Client: The target is a histidine-containing phosphotransfer protein from Mesangiospermae, with this sequence: MFFGVKFKSLCLWGFNHLLAKTGLPVWMLGPGADRLRADVNRLLAFLFHQGILDEQFLQLQQLQDESSPNFVSQVVNIYFQESEKLLRNLRSLLMERKLSDYKNIGIHINQLMGSSSSIGAKRVRNVCVAFRAASDQNNRTGCLRVLEVLEHDYCFLKNKLHELFQIEQQRILAGGVGYPMQN
The starting minibinder is: RSEPKRELLRMFFRLFDEDEDDEELFQKSLEETVRKLKEKGYSEEEIERLAKDVEELRELDKEKRRRR

Consultant: All the structures and outcomes here are computed predictions, and none has been measured at the bench.

Client: The first round is K5A. In the binder's first helix, K5 rests against target Q74 and hydrogen-bonds to it. What happens with alanine?

Consultant: Predicted affinity decreases sharply, and the binder has no reliable placement on the target. Alanine has neither lysine's reach nor its hydrogen-bonding tip, so losing the link to Q74 is the likely cause. The starting design remains the baseline.

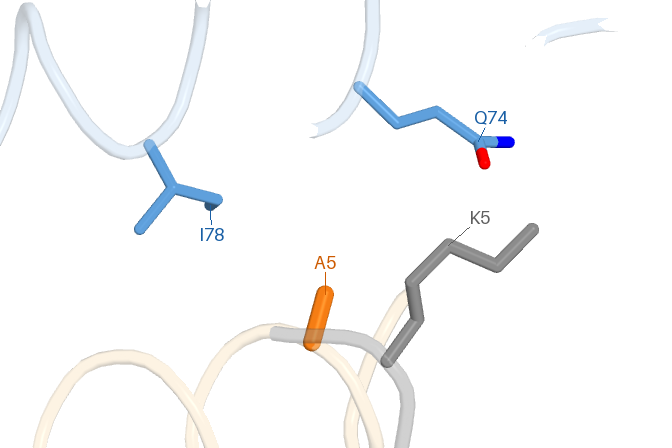
K5A laid onto the earlier pose near target Q74 and I78, with the old side chain gray, the new one orange and target residues blue. The close-ups each come from a single predicted structure, whose polar contacts are dashed; the discussion ignores those that don't recur across predictions.

Client: What about F13M? Binder F13, on the same helix, lies against target V75, I78, Y79, S115 and I119, with a backbone hydrogen bond to S115.

Consultant: It scores far below the baseline, leaving the pose too uncertain to read new contacts from. Methionine is hydrophobic too, but its thin, flexible chain probably cannot fill this largely nonpolar pocket as a flat ring does.

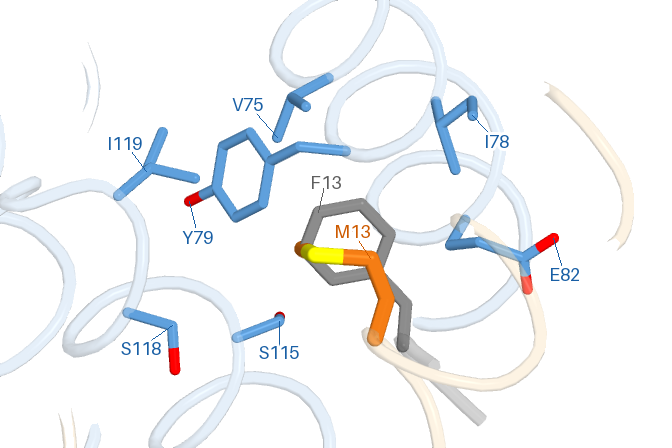
F13M among target V75, I78, Y79, E82, S115, S118 and I119.

Client: And F13L, putting leucine in that same pocket?

Consultant: This also ranks far worse, with no dependable pose. Leucine is less flexible than methionine, but shorter than phenylalanine and not flat. Together, these changes suggest that the pocket selects for size and shape as well as greasiness.

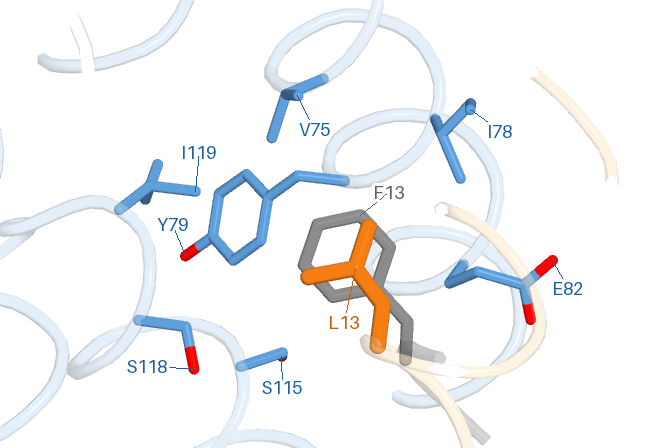
F13L with target V75, I78, Y79, E82, S115, S118 and I119.

Client: D19 sits in a binder loop and makes no consistent contact with the target. How does D19L do?

Consultant: The modelled interaction gets much weaker, and where the binder sits becomes unclear. The baseline's contacts don't explain this result. D19 stays.

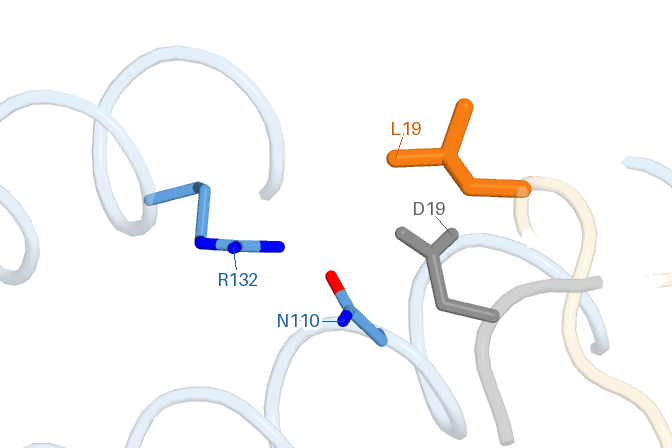
D19L laid onto the earlier pose, beside target N110 and R132.

Client: R1, at the binder's N-terminus, also has no lasting contact with the target. What does R1M do?

Consultant: Predicted affinity increases greatly. M1 settles against target Q74 and I78, while binder R6 loses its contact with I78. Farther off, binder D19 gains a hydrogen bond to target N110 and a salt bridge with target R132. An uncharged, flexible methionine plausibly covers I78 better than arginine can, and may help seat the whole binder. R1M is carried forward into the new baseline.

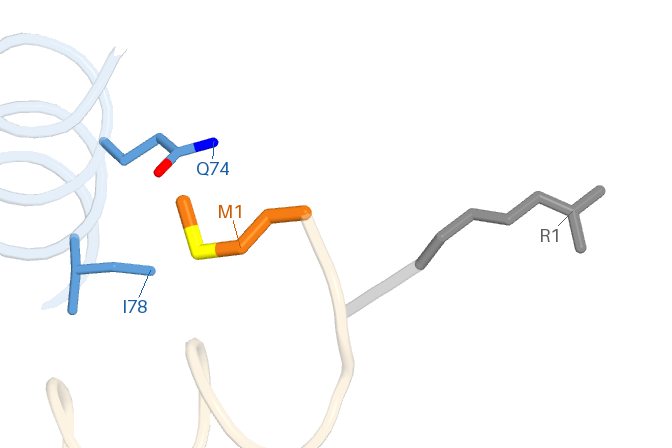
R1M near target Q74 and I78, with the old binder laid onto the new pose.

Client: What does D19L do on this baseline, where the aspartate bonds with target N110 and R132?

Consultant: It ranks worse. L19 finds no stable partner, although binder R6 regains its contact with target I78. A leucine side chain can neither accept a hydrogen bond nor pair with arginine's positive charge, which probably contributes here. Since the change also hurts without those bonds, aspartate may suit the loop itself.

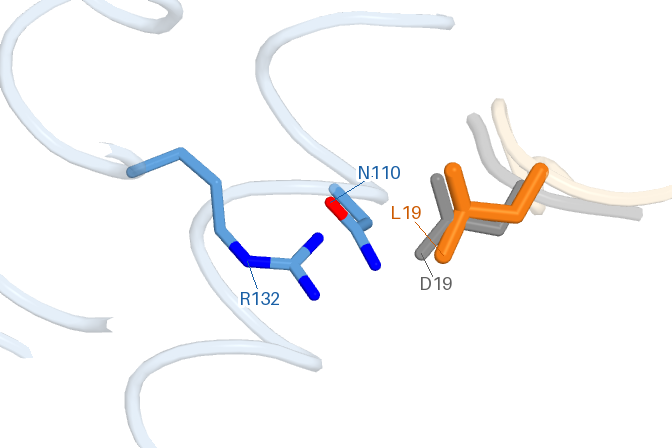
D19L beside target N110 and R132.

Client: Next is R14T, in the first helix. Binder R14 leans on target E82 and forms a salt bridge with it, but also sits near the positive charge of target K85.

Consultant: The modelled interaction gets weaker. T14 only grazes target E82 and Q111. Removing the charge should ease any repulsion from K85, but the long side chain and its pairing with E82 appear to be worth more.

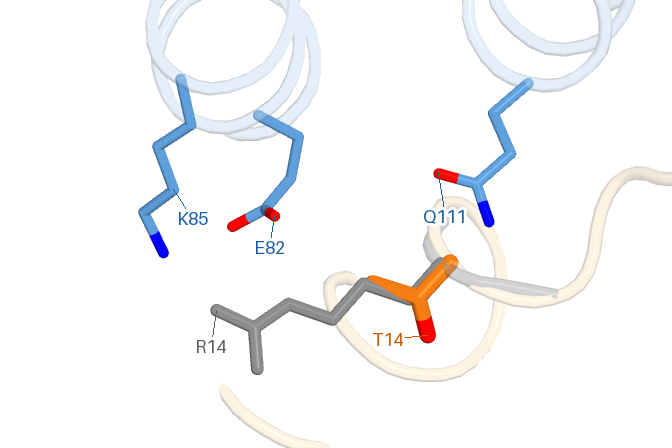
R14T with target E82, K85 and Q111.

Client: How about F13Y? In this baseline, binder F13 touches target V75, I78, Y79, E82, S115 and I119, and keeps its backbone hydrogen bond to S115.

Consultant: Predicted affinity decreases steeply, and no trustworthy pose emerges. Tyrosine keeps the ring and adds only a hydroxyl, which may be crowded or buried without a partner. Taken with methionine and leucine, that points to a pocket closely matched to phenylalanine.

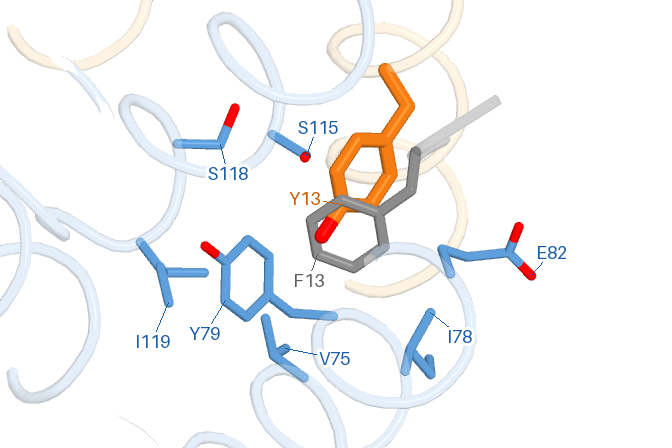
F13Y surrounded by target V75, I78, Y79, E82, S115, S118 and I119.

Client: In the binder's third helix, L57 nestles against target L63 and F71. What comes of L57F?

Consultant: It scores below the baseline. F57 keeps target L63 and reaches target L60, V75 and S118, but gives up F71. Binder D53 gains a hydrogen bond to target S68 and binder D61 meets S118, while binder L60 loses its backbone hydrogen bond to target Q56. The larger ring may make the helix sit less comfortably, so touching more of the target need not mean a better fit.

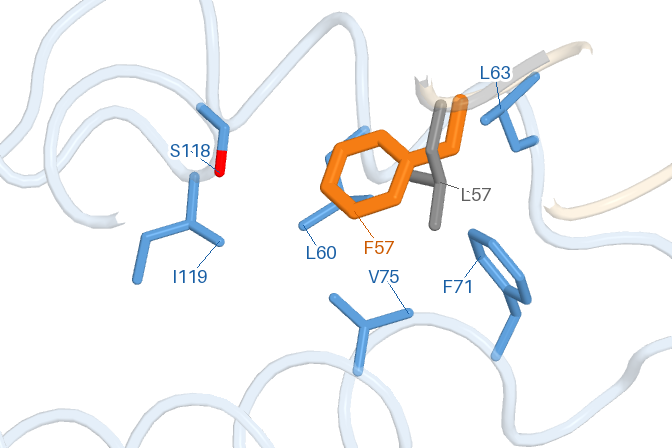
L57F among target L60, L63, F71, V75, S118 and I119.

Client: What about R14V, again replacing the arginine that pairs with target E82?

Consultant: That ranks far worse than the baseline, and the binder cannot be placed with confidence. Like threonine, valine cannot make the salt bridge, and it branches close to the backbone, which helices tend to disfavor. Its larger penalty may come from also lacking threonine's hydroxyl in these polar surroundings.

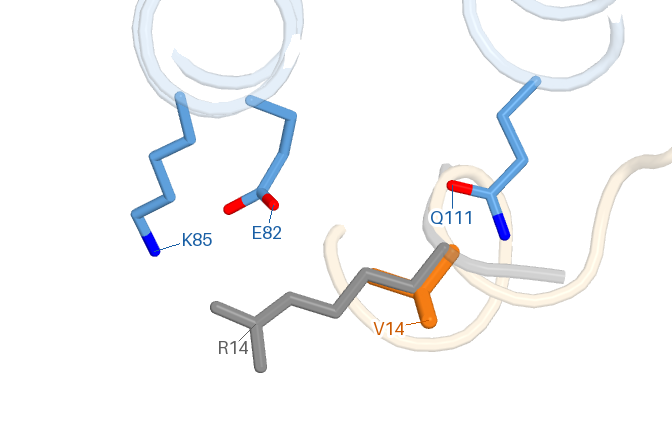
R14V near target E82, K85 and Q111.

Client: Binder D61, in the third helix, only brushes target Q56 and S118. How does D61A fare?

Consultant: The modelled interaction gets far weaker. A61 skims the same residues, so the contacts offer no explanation. Aspartate might matter through its charge or through the binder's own structure, but that is conjecture.

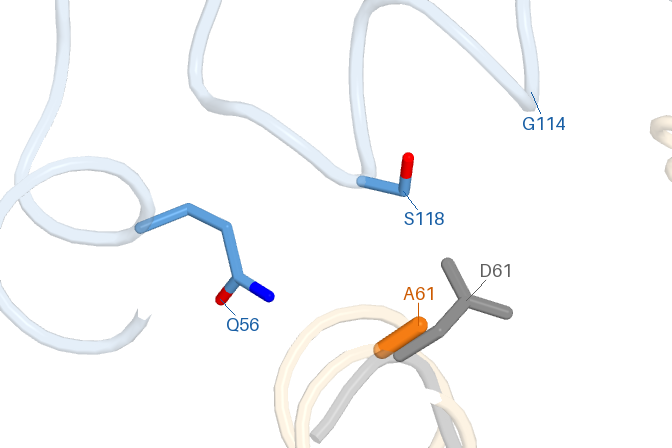
D61A with target Q56, G114 and S118.

Client: Then L9H. In the binder's first helix, L9 presses against target V75 and I78.

Consultant: It scores well below the baseline, a large drop that leaves the pose unresolved. V75 and I78 have nonpolar side chains and also help cradle binder F13. Histidine probably brings polar nitrogens onto a surface with little to offer them.

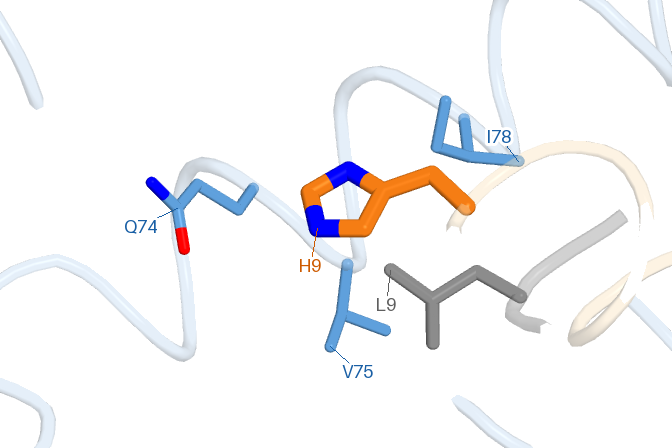
L9H laid onto the earlier pose, facing target Q74, V75 and I78.

Client: And L57I, swapping the leucine against target L63 and F71 for its isomer?

Consultant: There is a large decrease in predicted affinity. I57 touches target L60, L63, F71 and S118 and makes a backbone hydrogen bond to target Q56, but the binder shifts. Binder R10 loses its salt bridge with target E82 and moves away from target K85, and binder D19 loses its hydrogen bond to target N110. As with phenylalanine, a different shape here seems to disturb how the rest of the binder sits.

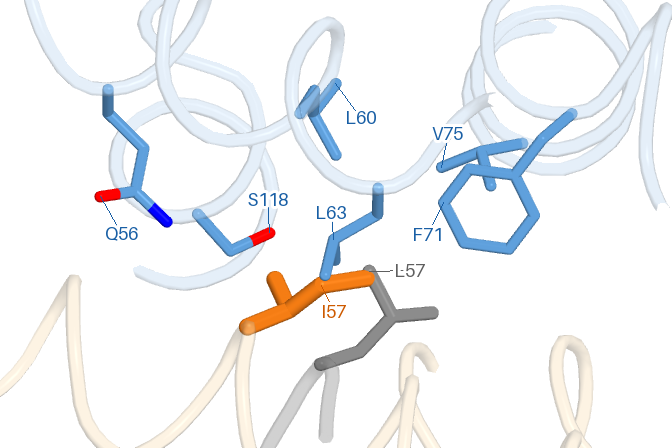
L57I among target Q56, L60, L63, F71, V75 and S118.

Client: What does K5F do? Binder K5 still lies along target Q74 and hydrogen-bonds to it.

Consultant: The variant ranks far worse, with no convincing placement. Phenylalanine supplies the bulk that alanine lacks, yet neither stands in for lysine. That suggests the position needs a flexible side chain with a polar tip. The baseline still carries only R1M.

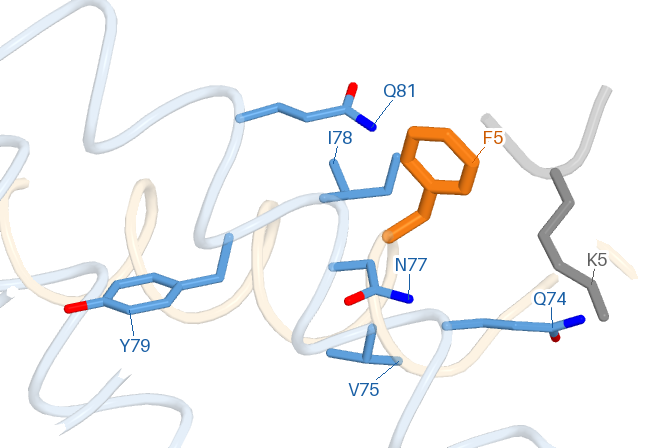
K5F laid onto the earlier pose, near target Q74, V75, N77, I78, Y79 and Q81.

Client: Binder D53, in the third helix, rests on target F71. How does D53K compare?

Consultant: The modelled interaction gets stronger. K53 keeps F71, lies against target L63, hydrogen-bonds to that residue's backbone and forms a salt bridge with target D65. Binder F13 also gains a backbone hydrogen bond to target Q111. Lysine probably suits this spot because its carbon chain covers nonpolar residues while its positive tip meets an acidic loop that aspartate would tend to repel. D53K joins the baseline.

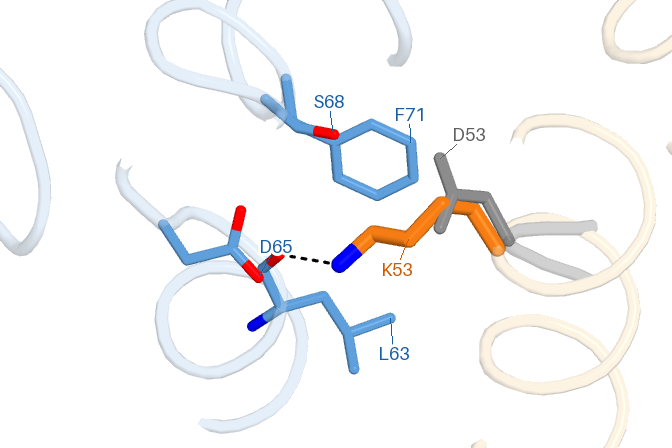
D53K with target L63, D65, S68 and F71.

Client: Which design ranks best overall?

Consultant: R1M/D53K, which scores far above the start and has a confidently predicted interface. Its sequence is: MSEPKRELLRMFFRLFDEDEDDEELFQKSLEETVRKLKEKGYSEEEIERLAKKVEELRELDKEKRRRR

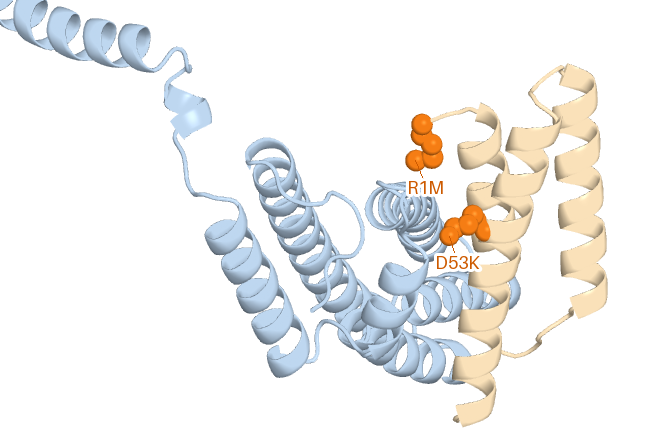
The whole final complex, with the target pale blue, the binder pale orange and the side chains changed by R1M/D53K as orange spheres.

Client: So what does this target want from a binder?

Consultant: The predictions favor a closely fitted nonpolar core. On the binder, that means phenylalanine at 13 in the pocket around target V75, I78, Y79 and I119, leucine at 9 beside it, and leucine at 57 against target L63 and F71. Methionine at 1 extends the cover over target Q74 and I78. Binder F12, F16, E18, L60 and K64 also make contacts, though no round tests them.

Around that core, they favor polar side chains that reach a partner on the target: lysine at 5 for Q74, arginine at 14 for E82, aspartate at 19 for N110 and R132, and lysine at 53 for D65. They disfavor reshaping binder positions 13 and 57 even conservatively, putting a polar ring at 9, or placing short or nonpolar side chains at 5, 14 and 19. They also favor keeping aspartate at 61, however light its contact with the target looks.